The target was the putative acyl-CoA-binding protein of Hypsibius exemplaris: MSVEEQFKTSAEQVKKLKSSPSDTELLELYSLYKQATIGDVNTDRPGMLYLKEKAKWDAWNGRKGLGKEQAQELYVKKVKELVEKNGLA

The starting binder was a nanobody, numbered sequentially along its chain: QVQLQESGGGLVQPGGSLRLSCAASGFTSIFASDNWVRQAPEKGLEWVSAIEGDNGATYYKDSVKGRFTVSRDNAKNTLYLQMNSLKPEDAAQYYCAKWISIGDIPIDYRGQGTQVTVSS

A model of the two together, with the target as the first chain:
Amino acid sequence: MSVEEQFKTSAEQVKKLKSSPSDTELLELYSLYKQATIGDVNTDRPGMLYLKEKAKWDAWNGRKGLGKEQAQELYVKKVKELVEKNGLA
Amino acid sequence: QVQLQESGGGLVQPGGSLRLSCAASGFTSIFASDNWVRQAPEKGLEWVSAIEGDNGATYYKDSVKGRFTVSRDNAKNTLYLQMNSLKPEDAAQYYCAKWISIGDIPIDYRGQGTQVTVSS
Repeated sequence: MSVEEQFKTSAEQVKKLKSSPSDTELLELYSLYKQATIGDVNTDRPGMLYLKEKAKWDAWNGRKGLGKEQAQELYVKKVKELVEKNGLA
Repeated sequence: QVQLQESGGGLVQPGGSLRLSCAASGFTSIFASDNWVRQAPEKGLEWVSAIEGDNGATYYKDSVKGRFTVSRDNAKNTLYLQMNSLKPEDAAQYYCAKWISIGDIPIDYRGQGTQVTVSS
């Protein structure tokens, strides 16, 4: 199964986790997903009044320079860890 | 372990009122919202109302504005939907849902629902 196919499978599995990932884990998943699908952050950092959007942006920006295929591989790895820890519905 | 349990449904006459409750456990997140959705027989799932988890902002489908009020008791981790001036078109199975929306990765936890019937 290709990395891209594994990535798509992992994205579907995240939706079926029995227990919600922590906010830190959600940011890890988000940042890797954005890096895998778009690449480097391409928007300006949100202002202080947008706490959730700033946290998301900072996580995505932290992946800057990571290749899309590498991001897919890390995303797949992270989802596998969450499935083992949290279970699938 | 996210668990959601709806209650408070029943049979009511047009113009009547019901208050739905949703007891939730095992979950808090700044990325989550609490939602009411409904499904009438042979129809798709329809969004009704929401409260944002971070700032408590409330939102309503246009057809229920002014008649329904969503609220949350954070100490009890319980979501409420006060439904006034009920109409036959409001009859449905009502679900509470926690939606975690972080970018393009939505996560949806939903209860089993409670039935609301409106008949004269």

All structures and binding effects described here were computed, and none was measured.

## Round 1: Positions 54 and 103

With Asp54Trp+Gly103Asp, predicted binding suffered. The mutations put a bulky ring in the binder's CDR2 loop and a charge in CDR3. Neither this variant nor the starting design could be placed reliably on the target, and neither mutation could be blamed alone. The starting design remained the running best.

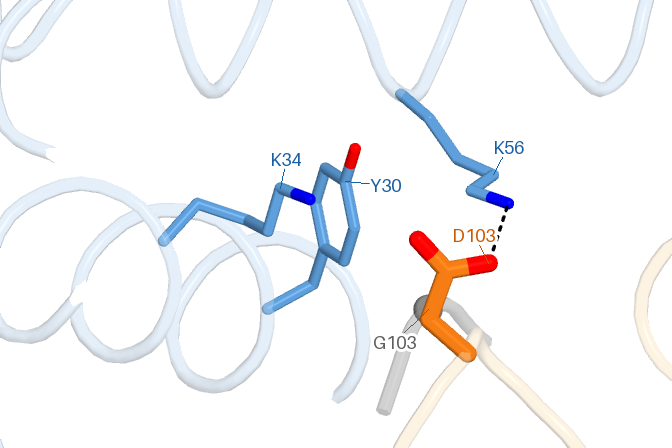
Gly103Asp near target Tyr30, Lys34 and Lys56, with the old residue gray, the new one orange and target residues blue. Dashes in these pictures mark polar contacts in a single prediction; the discussion ignores those that don't recur across predictions.

## Round 2: Position 104

The predicted change in binding for Asp104Glu was negligible. The longer acid grazed target Tyr33, apparently too lightly to matter, and was not kept.

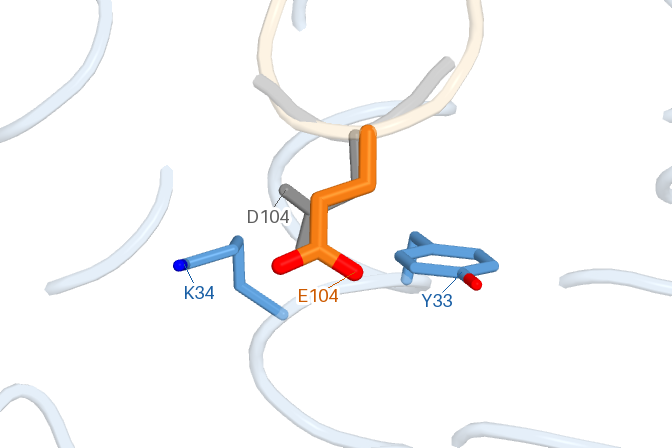
Asp104Glu with target Tyr33 and Lys34.

## Round 3: Position 100

When Ile100Thr was introduced, the modelled complex was weaker. Threonine is smaller and more polar, but with the binding geometry uncertain before and after, no contact explained the loss. Isoleucine stayed.

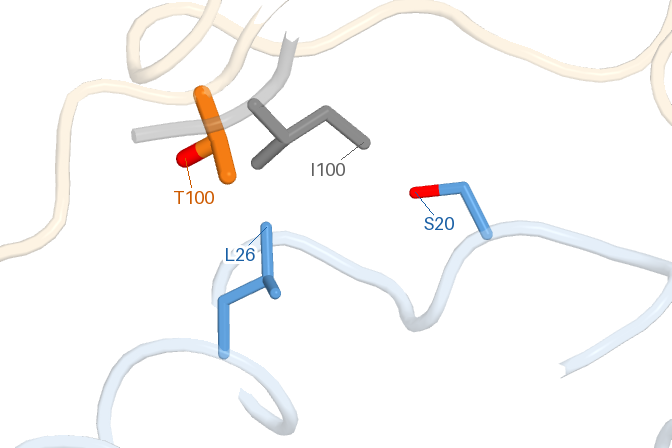
Ile100Thr with target Ser20 and Leu26.

## Round 4: Position 107

With Ile107Leu, predicted binding improved slightly. The previously ill-defined complex now had a discernible arrangement, with Leu107 resting against target Lys15. Moving the side-chain branch outward may have suited the hydrocarbon stem of that lysine. This became the running best.

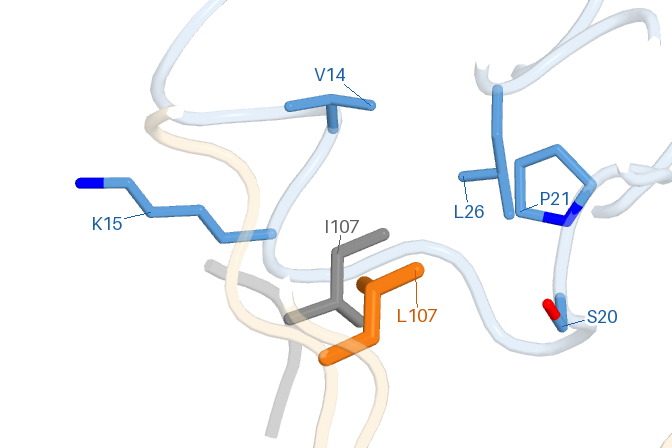
Ile107Leu with target Val14, Lys15, Ser20, Pro21 and Leu26.

## Round 5: Position 109

The computed effect of Tyr109Trp was a decrease in binding. Tyrosine had hydrogen-bonded to the target backbone at Leu17, Ser19 and Ser20 while lying against Lys18, Ser19 and Ser20. With tryptophan, the binder's placement became uncertain, perhaps because a larger ring without a hydroxyl fitted this loop poorly. Tyrosine was retained.

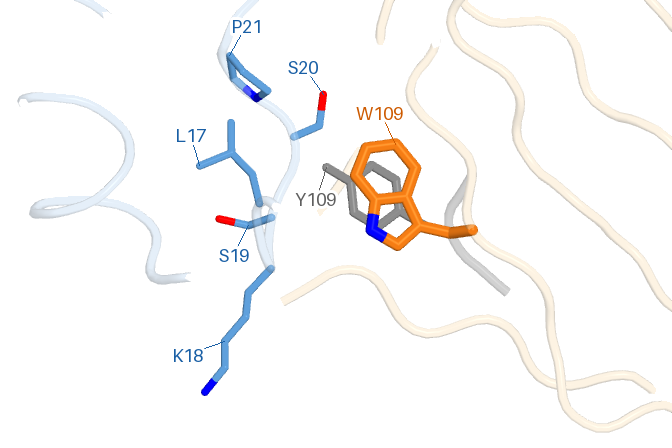
Tyr109Trp beside the target stretch from Leu17 to Pro21.

## Round 6: Position 106

Once Pro106Asp was introduced, the predicted complex was tighter. Proline had leaned on target Lys15, which aspartate only brushed. Elsewhere, binder Ile105 gained contact with target Leu26, while binder Val2 left target Ser20. Removing the rigid proline may have let CDR3 settle better. The mutation was carried forward.

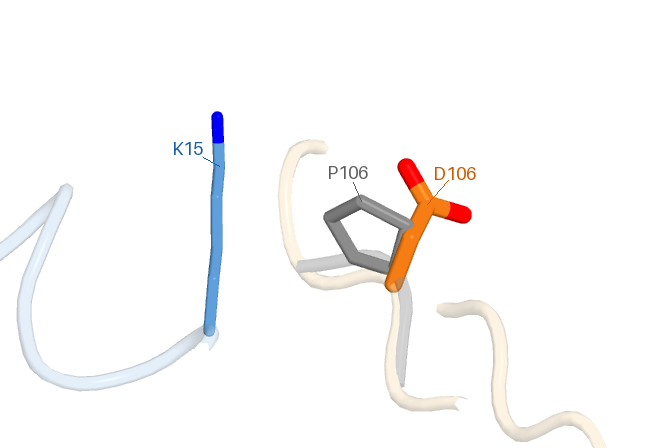
Pro106Asp with target Lys15.

## Round 7: Position 29

With Ser29Tyr, predicted binding suffered badly. Serine had hydrogen-bonded to target Asp23, whereas the variant had no dependable binding geometry. In this design, the large ring seemed hard to accommodate, and serine stayed.

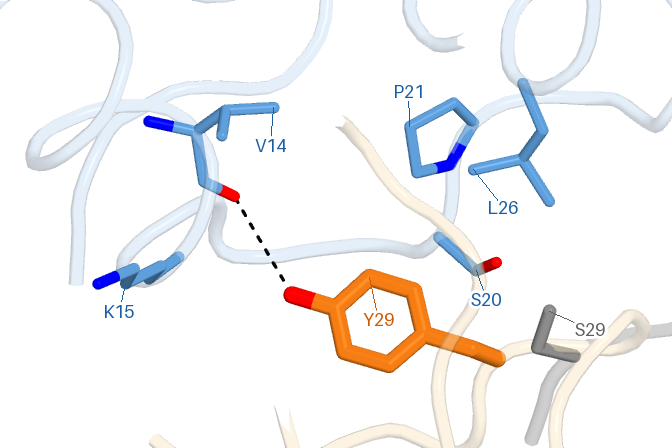
Ser29Tyr, with the old binder superimposed on the new pose, near target Val14, Lys15, Ser20, Pro21 and Leu26.

## Round 8: Position 105

The predicted result of Ile105Leu was an increase in binding. Isoleucine had touched target Val14, Leu26 and Leu29. Leucine lay against Val14 and Lys15, while binder Ile100 took up the contact with Leu26. The two binder side chains may thus have shared this hydrophobic surface more effectively. Leu105 joined the running best.

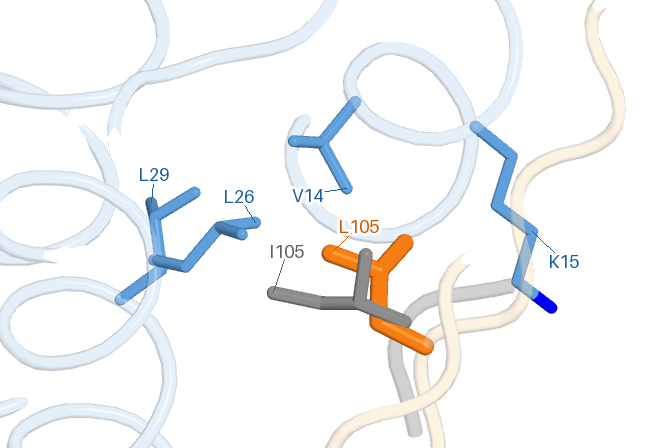
Ile105Leu with target Val14, Lys15, Leu26 and Leu29.

## Round 9: Position 53

When Gly53Asn was introduced, the modelled complex was about as tight as before. Neither residue made a lasting target contact from this CDR2 position, and glycine was kept.

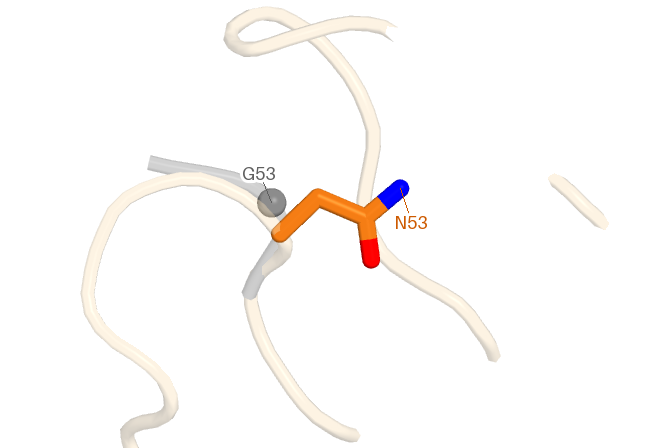
Gly53Asn, with no target residue near enough to draw.

## Round 10: Positions 104 and 106

With Asp104Glu+Pro106's earlier replacement changed again, as Asp106Ala, predicted binding improved. Both acids at 104 lay against target Tyr33, and neither residue at 106 held a steady contact, so the contacts did not explain the gain. Asp104Glu had been neutral alone, but in a different background, which left the credit unresolved. Both mutations entered the running best.

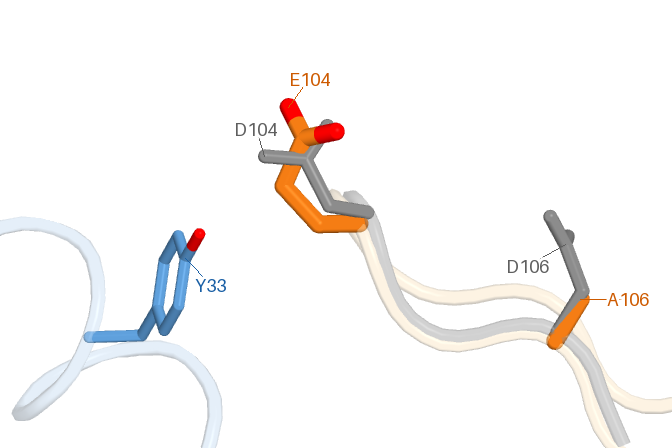
Asp104Glu+Asp106Ala with target Tyr33.

## Round 11: Position 27

The computed effect of Phe27Leu was a slight decrease in binding. The CDR1 ring had rested on target Ser22, which the smaller leucine scarcely reached. Binder Tyr109 gained a hydrogen bond to the target's Ser20 backbone but lost its packing with Lys18, and binder Asp54 no longer packed against target Lys52. Phenylalanine stayed.

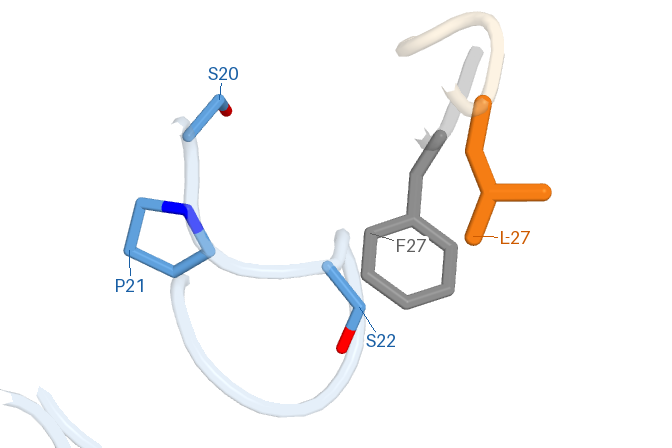
Phe27Leu with target Ser20, Pro21 and Ser22.

## Round 12: Positions 27 and 29

When Phe27Gln+Ser29Arg was introduced, the predicted complex was far weaker. The original residues had supplied packing against target Ser22 and a hydrogen bond to Asp23, and without them the binder could not be positioned reliably. The effects of the two mutations were inseparable, and both were dropped.

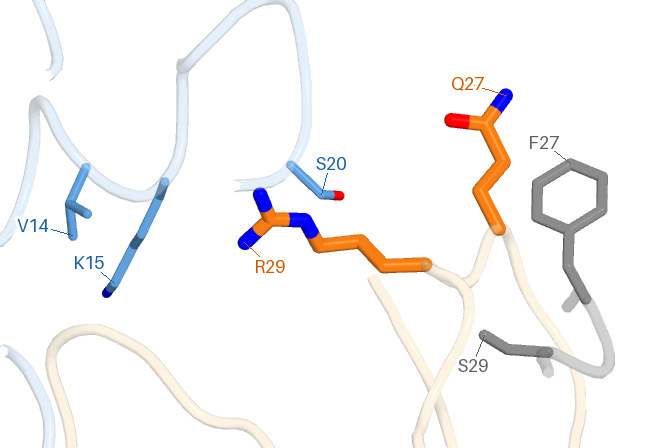
Phe27Gln+Ser29Arg, with the old binder superimposed on the new pose, near target Val14, Lys15 and Ser20.

## Round 13: Position 108

With Asp108Ser, predicted binding was essentially unaffected. Neither side chain engaged the target consistently, and a new hydrogen bond from binder Gln3 to target Ser20 brought no evident benefit. The running best was unchanged.

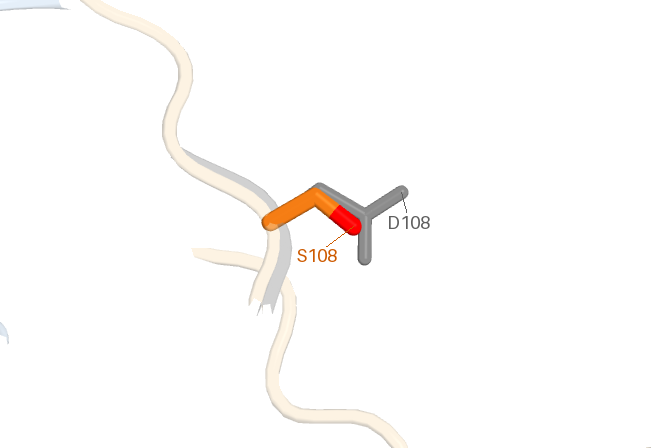
Asp108Ser, with no target residue close enough to show.

## Round 14: Position 103

The predicted change for Gly103Asp alone was a large decrease in binding. Glycine had only skimmed target Tyr30 and Lys56, whereas aspartate pressed against Tyr30 and formed salt bridges with Lys34 and Lys56. Binder Gln3 and Leu107 also gained contacts. However, binder Phe27, Ile102 and Glu104 lost their packing with target Ser22, Leu27 and Tyr33, respectively. The added side chain probably shifted the binder at a cost that ion pairs could not repay. Glycine was retained.

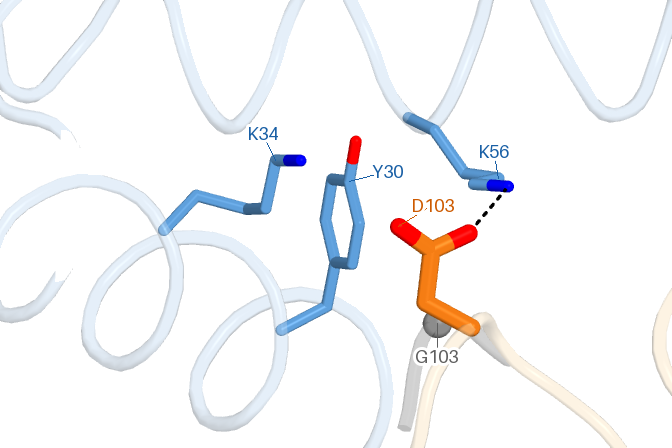
Gly103Asp with target Tyr30, Lys34 and Lys56.

## Round 15: Positions 104 and 105

When Glu104Pro+Leu105Ile was introduced, the modelled complex was weaker. Proline still met target Tyr33, and isoleucine returned to target Val14, Leu26 and Leu29. Among other shifts, binder Ile100 lost target Leu26 and binder Ile30 lost target Lys52. Undoing round 8 plausibly contributed, though proline may also have strained the loop. Neither mutation was kept.

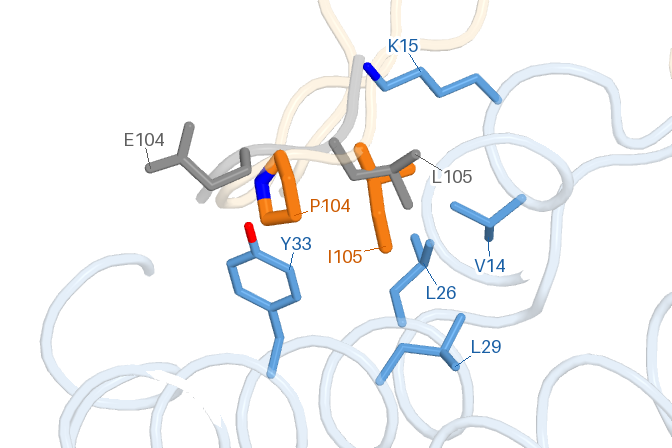
Glu104Pro+Leu105Ile with target Val14, Lys15, Leu26, Leu29 and Tyr33.

## Round 16: Position 107

With Leu107Met, predicted binding suffered. Methionine kept the contact with target Lys15 and reached Pro21, and binder Gln3 gained hydrogen bonding to target Ser20. Yet binder Leu105 left target Val14 and binder Phe27 left target Ser22, suggesting that the longer chain disturbed packing elsewhere. Leucine stayed.

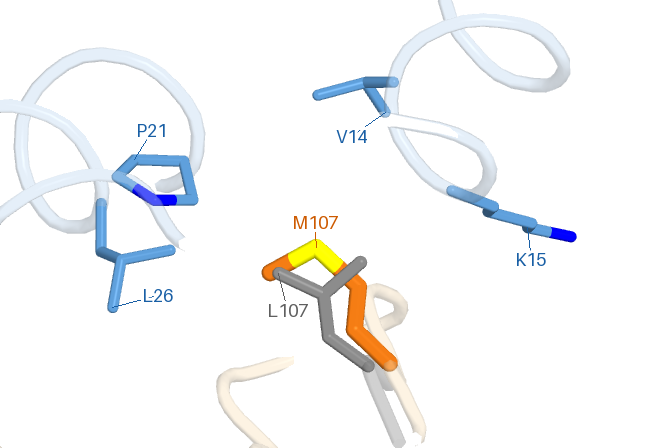
Leu107Met with target Val14, Lys15, Pro21 and Leu26.

## Round 17: Position 30

The computed effect of Ile30Glu was a steep decrease in binding. The binder's backbone hydrogen bond to target Asp23 survived, but packing against target Lys52 disappeared, for binder Asp54 as well. The new carboxylate sat close to Asp23, so charge repulsion probably compounded the loss. Isoleucine was retained.

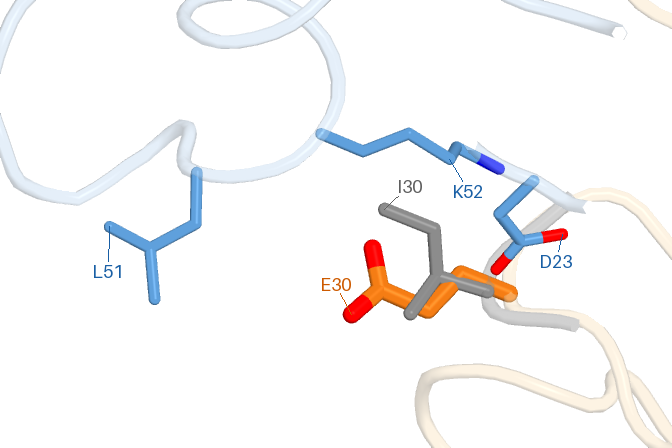
Ile30Glu with target Asp23, Leu51 and Lys52.

## Round 18: Position 29

When Ser29Tyr was introduced again, the predicted complex was about as tight as the running best. Tyrosine hydrogen-bonded to target Asp23 through its backbone, and binder Gln3, Phe27 and Thr28 gained hydrogen bonds, perhaps offsetting packing lost by Phe27, Glu104 and Leu105. The contrast with round 7 suggested that tolerance in CDR1 depended on the intervening CDR3 mutations. Serine stayed.

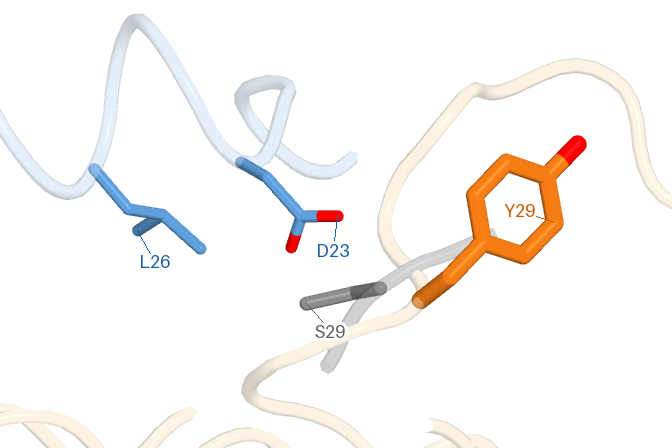
Ser29Tyr with target Asp23 and Leu26.

## What the predictions favored

The overall best design came from round 10 and carried Asp104Glu+Ile105Leu+Pro106Ala+Ile107Leu. It formed a confidently modelled interface and was predicted to bind far better than the starting nanobody.

Its sequence was: QVQLQESGGGLVQPGGSLRLSCAASGFTSIFASDNWVRQAPEKGLEWVSAIEGDNGATYYKDSVKGRFTVSRDNAKNTLYLQMNSLKPEDAAQYYCAKWISIGELALDYRGQGTQVTVSS

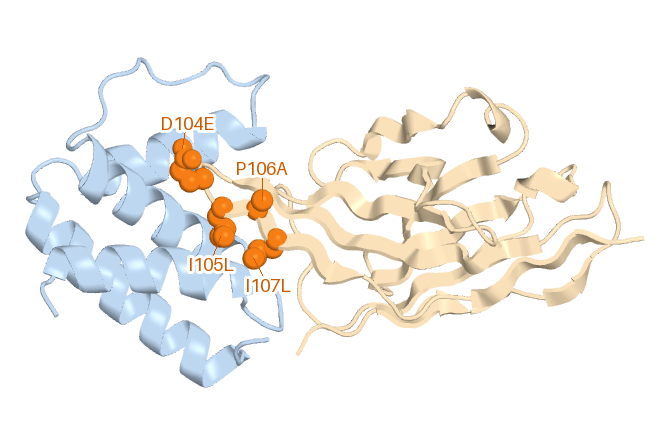
The whole final complex, with the target pale blue, the binder pale orange and side chains that differ from the start as orange spheres.

The predictions favored a largely hydrophobic CDR3 against the target's helices. Leucines at binder positions 105 and 107 together covered target Val14 and Lys15, Ile100 met Leu26, and Ile102 lay against Leu26, Leu27, Tyr30 and Lys56. Glycine was preferred to aspartate at 103, Glu104 rested on target Tyr33, and the better designs lacked proline at 106. Binder Tyr109 supplied both packing and hydrogen bonding to the target loop from Leu17 to Ser20.

In CDR1, the favored pattern was an aromatic Phe27 on target Ser22, a hydrogen bond from position 29 to target Asp23, and a nonpolar Ile30 against target Lys52. Binder Phe31 spanned target Asp23, Leu26, Leu27, Lys52 and Lys56, and Asp54 in CDR2 formed a salt bridge with Lys52. Phe31 and Ile102 were never varied, so their importance was inferred from contacts alone.

The predictions argued against acids at binder positions 30 and 103, threonine at 100, methionine at 107 and tryptophan at 109. More generally, they favored preserving established packing over trading it for extra salt bridges or hydrogen bonds.